# Refining a minibinder against an EexN family lipoprotein

The target is an EexN family lipoprotein from Enterobacterales. The site spans several helices, the loops between them and an extended C-terminal tail, mixing hydrophobic patches with charged side chains.

Target sequence: MKKTLVTLIFIPLFLLTGCEDKYSKEWFIKNHDEMIAKYTECLLDHSWSEQICQNAKNAMKQERGQPDVEKGRKAAFDALKKQIATQKVPDLNHF

The binder has 82 residues and meets the site with two helices and their connecting loop.

Starting sequence: SEEELKKKIIETIFAIIRTLKQLGIVEDLLKDAKKAGMKKEIKLFKDIRRRLEILLFLQIIELIILIKKLIEVQQQQNNNNQ

Predicted starting complex, target first:
Amino acid sequence: MKKTLVTLIFIPLFLLTGCEDKYSKEWFIKNHDEMIAKYTECLLDHSWSEQICQNAKNAMKQERGQPDVEKGRKAAFDALKKQIATQKVPDLNHF
Amino acid sequence: SEEELKKKIIETIFAIIRTLKQLGIVEDLLKDAKKAGMKKEIKLFKDIRRRLEILLFLQIIELIILIKKLIEVQQQQNNNNQ
Repeated sequence: MKKTLVTLIFIPLFLLTGCEDKYSKEWFIKNHDEMIAKYTECLLDHSWSEQICQNAKNAMKQERGQPDVEKGRKAAFDALKKQIATQKVPDLNHF
Repeated sequence: SEEELKKKIIETIFAIIRTLKQLGIVEDLLKDAKKAGMKKEIKLFKDIRRRLEILLFLQIIELIILIKKLIEVQQQQNNNNQ
């Protein structure tokens, strides 16, 4: 009886948590490392049409001002600058 | 060779697409920075946008030159086969 009751309570709680929250804005607000990583990925790939990317962007905006978030935001912009700086520039003098 | 020119043309087209995607990213960042009044970020993103616009212009010129060279190579091969 006790084991069956624990199983019944555990299963519904697991299903609710697993289905509704992961990669939501609210989930990213609670998981800053994943928020920053996804924000950076979306920034470099320009995949903002994806809902997950919008959620990370909005979570980043809400969490502005916190030291870890500001550091992650700067790192994302530095990664974008590096990506652009490593692109080949056409050498028209050799044509 | 003709094959090398075709490869470079395809690579240049992909590079143009990447540059256009990066311009979209920077425009979104600039829009958000203007709404938030973040002066240093506005200046940064305007500078990045300018650099990307110049890059795009050069990439388009390179594509035009590569296409002209491909046409010339194809015409030269036709003349040599006569």

All the structures and binding outcomes described here come from computation, and none has been measured. Each variant is built on the working design, the highest-ranked sequence at that point, and compared with it.

## Arg18Tyr

Arg18, in binder helix 1, only grazes the target's Gln87. With tyrosine here, the variant ranks lower and is dropped. It cannot be placed reliably on the target, so there are no new contacts to read. A rigid ring may fit less easily than a flexible arginine, but so faint an original contact explains little.

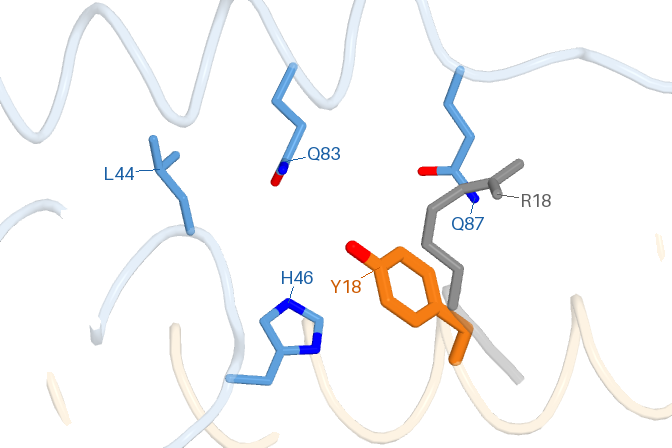
Arg18Tyr, with the old side chain in gray, the new one in orange, and target residues Leu44, His46, Gln83 and Gln87 in blue. Here and below, any dashes link polar atoms that lie close in one sampled model; the discussion ignores those that don't recur across predictions.

## Lys21Asp

The binder's Lys21, a turn further along helix 1, lies against the target's His46 and shares a backbone hydrogen bond with it. Aspartate ranks lower, and the starting sequence remains the working design. The prediction settles on no dependable arrangement. The replacement both shortens the side chain and reverses its charge, and either could disturb the fit against His46.

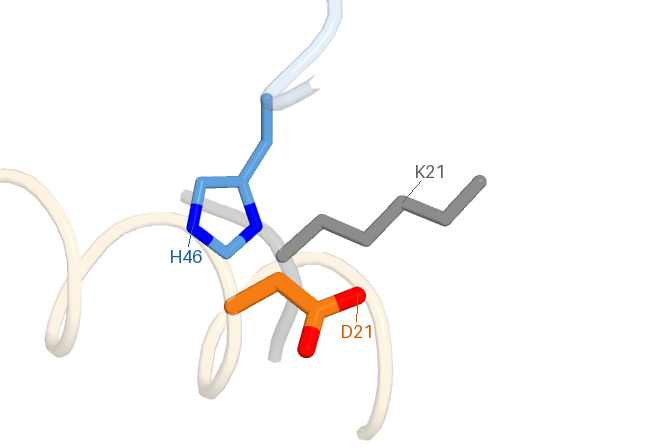
Lys21Asp beside the target's His46.

## Ala36Tyr + Ile65Leu

Ala36 in helix 1 has no lasting contact with the target, while Ile65 in helix 2 rests on Phe95 of the target's tail. The pair ranks higher and becomes the working design.

Tyr36 reaches the target's Arg64, and Leu65 stays on Phe95. The binder's Leu44, Glu62 and Leu66 pick up target Lys81, Leu92 and Phe95, respectively, although its Glu41 loses a salt bridge to Arg73. Fuller packing at both ends of the interface probably outweighs that loss, but neither replacement can be credited alone.

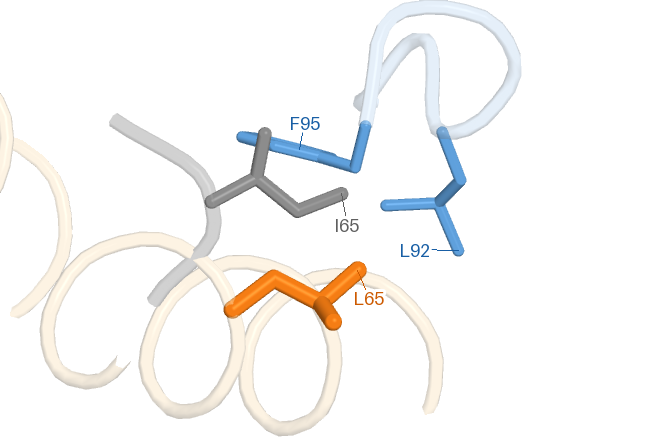
Ile65Leu with the target's Leu92 and Phe95.

## Leu58Gly + Leu65Arg

These helix 2 leucines both face the target's tail, Leu58 at Pro90 and Leu65 at Phe95. Replacing them together lowers the ranking, so both stay.

Gly58 only skims the target's Pro90 and Leu92, and Arg65 does little more at Asp91 and Phe95. The binder's Glu62 loses Leu92 and its Leu66 loses Phe95, though Arg18 gains a hydrogen bond to target Gln87. The likely cost is lost hydrophobic cover for the tail, perhaps compounded by glycine loosening the helix.

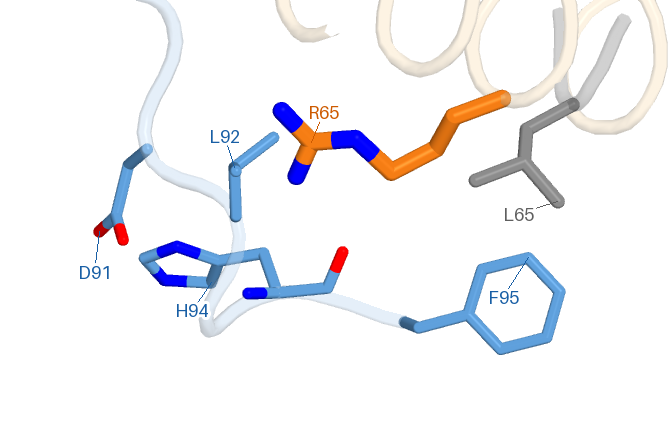
Leu65Arg among target residues Asp91, Leu92, His94 and Phe95.

## Gln59Glu

Gln59 in helix 2 sits against the target's Pro90. Glutamate, similar in shape but negatively charged, ranks higher and is carried forward. It keeps the Pro90 contact, and the only addition is a distant hydrogen bond between binder Asp28 and target Trp48. The local contacts do not explain the gain.

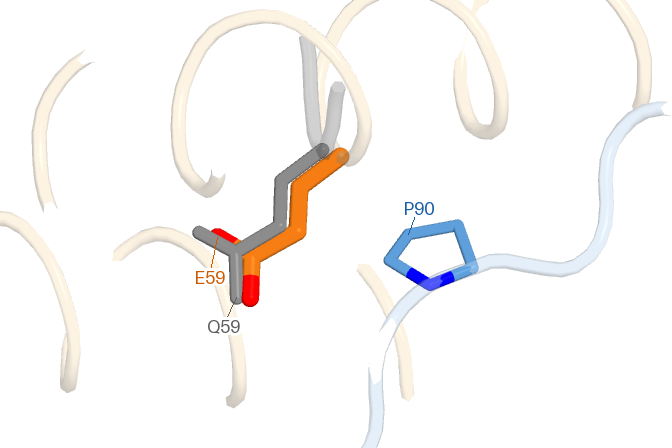
Gln59Glu next to the target's Pro90.

## Glu59Trp

The binder's new Glu59, resting on target Pro90, now becomes tryptophan. The ranking is essentially unchanged, and glutamate stays.

The indole spreads across the target's Lys88, Val89 and Pro90. Binder Leu55 gains Val89, while Glu62 trades Pro90 for a hydrogen bond to target His94, and Leu66 moves from Phe95 to His94. The tail seems to rearrange its contacts around the larger residue with no net benefit.

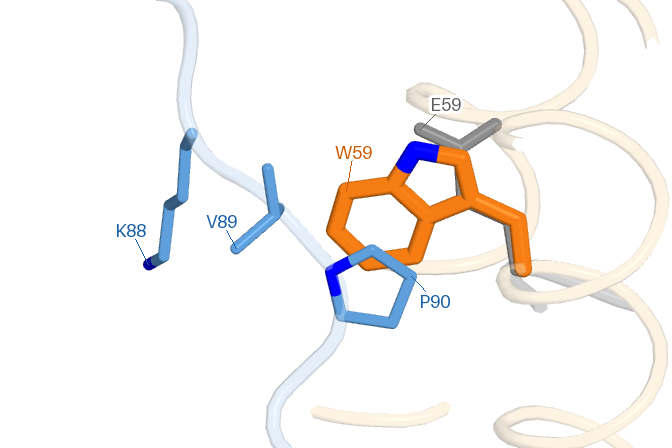
Glu59Trp alongside target residues Lys88, Val89 and Pro90.

## Ile48Met

Ile48 in helix 2 touches Lys81 and Ile84 on a target helix. The methionine variant ranks higher and takes over as the working design. Met48 retains both contacts and also reaches the target's Leu80. Its longer, unbranched side chain probably follows this surface better than isoleucine can, while remaining hydrophobic.

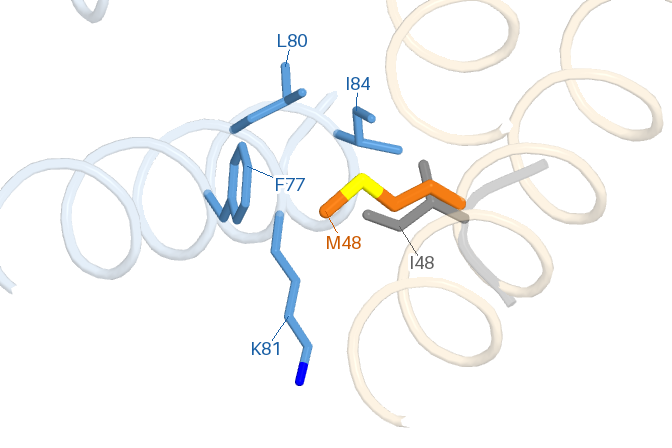
Ile48Met with target residues Phe77, Leu80, Lys81 and Ile84.

## Glu41Asp

Early in helix 2, Glu41 leans on the target's Phe77. Shortening it to aspartate leaves the ranking about level, so Glu41 is retained. Asp41 carries the same charge and still touches Phe77, which suggests that the extra methylene matters little in this setting.

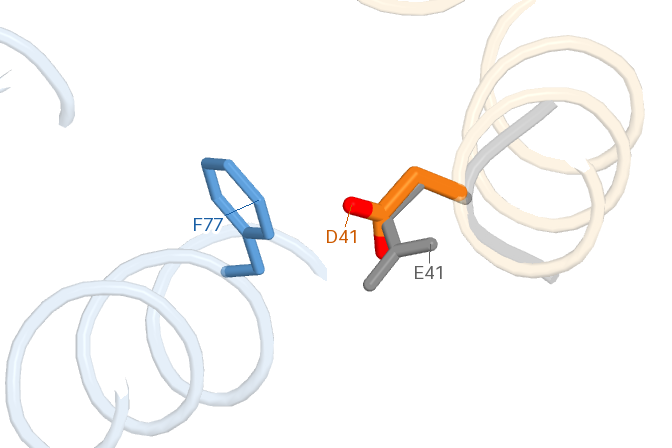
Glu41Asp near the target's Phe77.

## Phe45Tyr

One turn along, the binder's Phe45 also meets target Phe77. Tyrosine adds a hydroxyl to the ring, and the variant ranks far lower and is discarded. No trustworthy complex emerges. A plausible reading is that the ring occupies a snug, nonpolar space where a hydroxyl finds neither room nor a hydrogen-bonding partner.

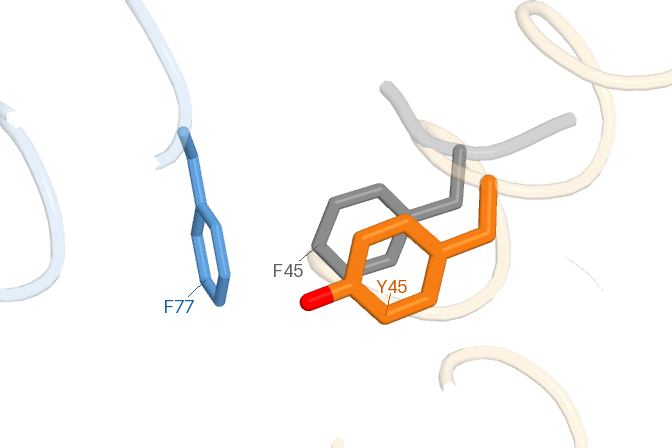
Phe45Tyr with the target's Phe77.

## Arg18Met + Glu59Asp

In the working design, Arg18 now lies against target His46 and Gln87, and Glu59 against Pro90. This pair of replacements ranks far lower, and neither is kept.

Met18 finds no consistent partner, and Asp59 hardly reaches Pro90. Helix 1 also loses polar links to the target: the hydrogen bond from Asp28 to Trp48, and the salt bridges from Asp28 to Lys57 and from Asp32 to Lys61. Losing arginine may unseat that helix, but the shorter residue at 59 could contribute too.

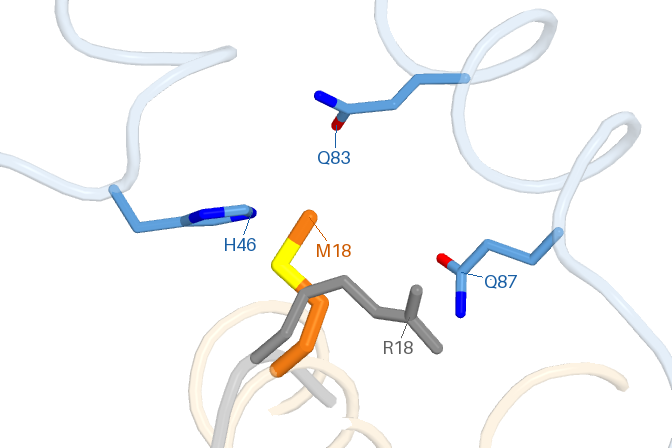
Arg18Met with target residues His46, Gln83 and Gln87.

## Lys21Leu

Leucine replaces the binder's Lys21, which still rests on target His46. The ranking falls sharply, and lysine stays. The binder docks differently, with Leu21 just brushing Val89 in the target's tail. A branched hydrocarbon apparently cannot substitute for lysine's long chain and charged tip.

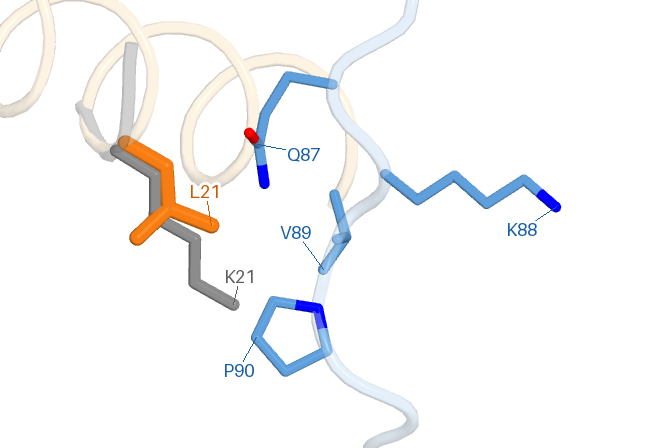
Lys21Leu with target residues Gln87, Lys88, Val89 and Pro90, the old binder overlaid on the new pose.

## Glu59Pro

Glu59, the helix 2 neighbor of target Pro90, is exchanged for proline. The variant ranks about even with the working design and is not adopted.

Pro59 keeps that contact, binder Arg51 hydrogen-bonds to the backbone of target Gln87, and Leu55 settles against the same residue. These gains may offset the strain proline usually brings to a helix. Since glutamate, tryptophan and proline fare alike, negative charge does not seem essential here.

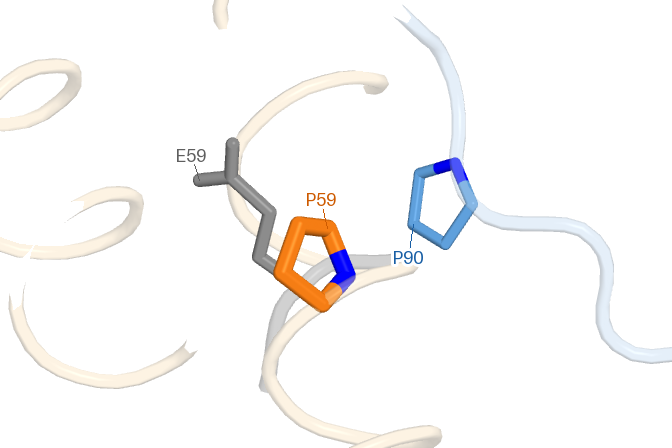
Glu59Pro beside the target's Pro90.

## Lys21His

Histidine takes the place of the binder's Lys21, opposite target His46. This variant ranks far lower and is set aside. The binder again changes position, leaving His21 in marginal contact with target Gln54. Aspartate, leucine and histidine all lack lysine's reach and dependable positive charge, so one or both of those features probably help seat helix 1.

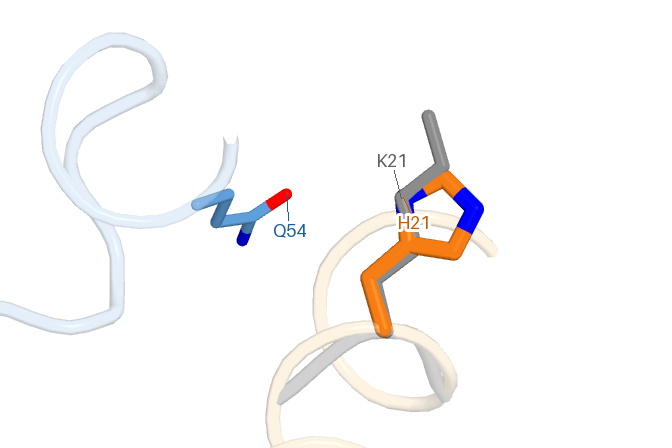
Lys21His with the target's Gln54, the old binder overlaid on the new pose.

## Glu62Ile

Glu62 in helix 2 nestles among the target's Pro90, Leu92 and Phe95. Isoleucine ranks lower, so glutamate remains.

Ile62 touches Val89, Pro90 and Leu92 but not Phe95, which now meets the binder's Leu5 and Lys8. Target Pro90 gains binder Thr12 and loses Leu58 and Glu59, and the salt bridge from binder Asp32 to Lys61 disappears. Although the neighbors are hydrophobic, a shorter, branched side chain seems to draw the tail into a less favorable arrangement.

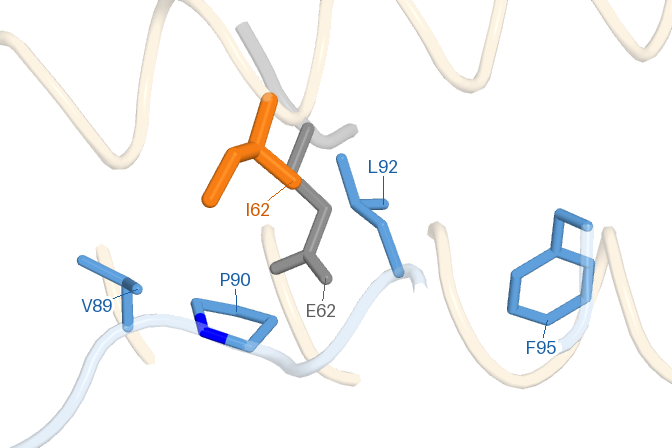
Glu62Ile amid target residues Val89, Pro90, Leu92 and Phe95.

## Met38Asp

Met38, in the loop between the binder's helices, lies against the target's Arg64. Aspartate ranks higher and enters the working design.

Asp38 forms a salt bridge with Arg64, and binder Glu41 now pairs with both Arg64 and Arg73. Glu41 also comes close to the target's similarly charged Glu70, but matching acidic groups to these arginines probably more than repays the repulsion.

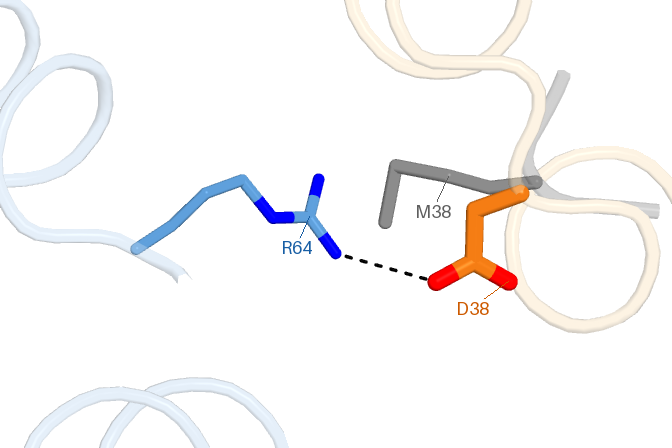
Met38Asp next to the target's Arg64.

## Tyr36Ala + Lys40Glu

Tyr36 in helix 1 contacts target Arg64, whereas Lys40 in helix 2 has no regular partner on the target. Replacing both makes little difference to the ranking, and the working design stands.

Neither new residue engages the target. Binder Leu29 loses target Leu43, while Glu41 is no longer close to target Glu70. The tyrosine may be dispensable once Asp38 holds Arg64, though compensation by Glu40 cannot be excluded.

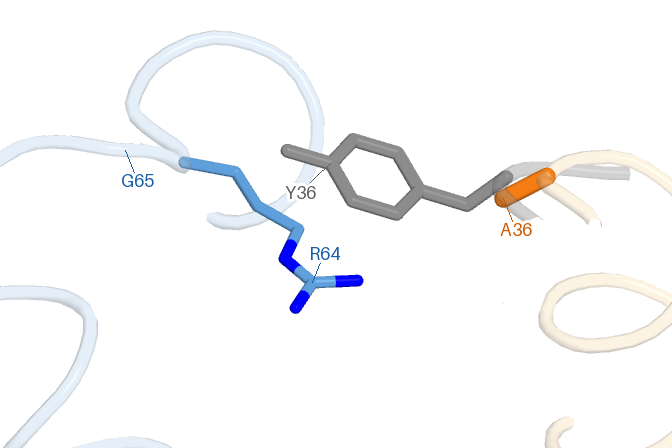
Tyr36Ala with the target's Arg64 and Gly65.

## The resulting design

The best design carries Ala36Tyr + Met38Asp + Ile48Met + Gln59Glu + Ile65Leu. It ranks far higher than the start, and its interface is predicted with confidence.

Final sequence: SEEELKKKIIETIFAIIRTLKQLGIVEDLLKDAKKYGDKKEIKLFKDMRRRLEILLFLEIIELILLIKKLIEVQQQQNNNNQ

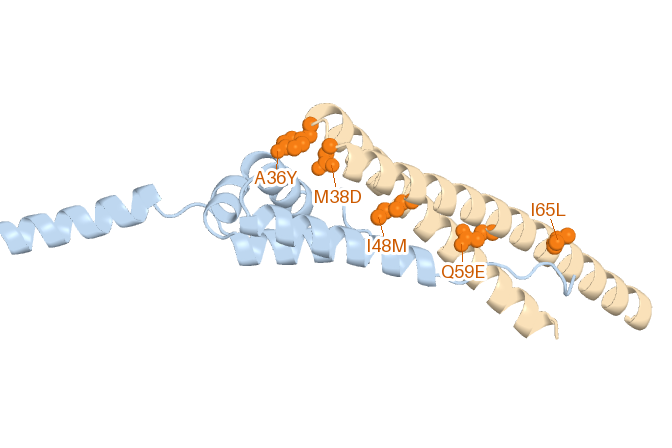
The whole final complex, with the target in pale blue, the binder in pale orange and the side chains that differ from the start as orange spheres.

## What this target wants from a binder

The predictions favor a hydrophobic center, with binder Phe45 against target Phe77 and a long, flexible Met48 across Leu80, Lys81 and Ile84. Nearby, they favor acidic residues at binder positions 38 and 41, facing the target's Arg64 and Arg73.

On helix 1, the preferred arrangement keeps the long, basic Lys21, and probably Arg18, against target His46. Binder Ile25 and Leu29 cover Leu43 and Trp48, Gln22 hydrogen-bonds to Gln83 and Gln87, and Asp28 and Asp32 pair with target lysines, although no variant tests these positions directly.

Along the target's tail, the predictions favor leucines at binder positions 58 and 65, with Glu62 between them. Position 59 is more permissive: glutamate outranks glutamine, but tryptophan and proline do about as well as glutamate.

The changes to avoid are a hydroxyl on Phe45, shorter residues without a firm positive charge at 21, tyrosine at 18, isoleucine at 62, and removing Leu58 and Leu65 together. Extra bulk or hydrophobicity does not by itself improve predicted binding, so each replacement is best judged by what happens across the whole interface.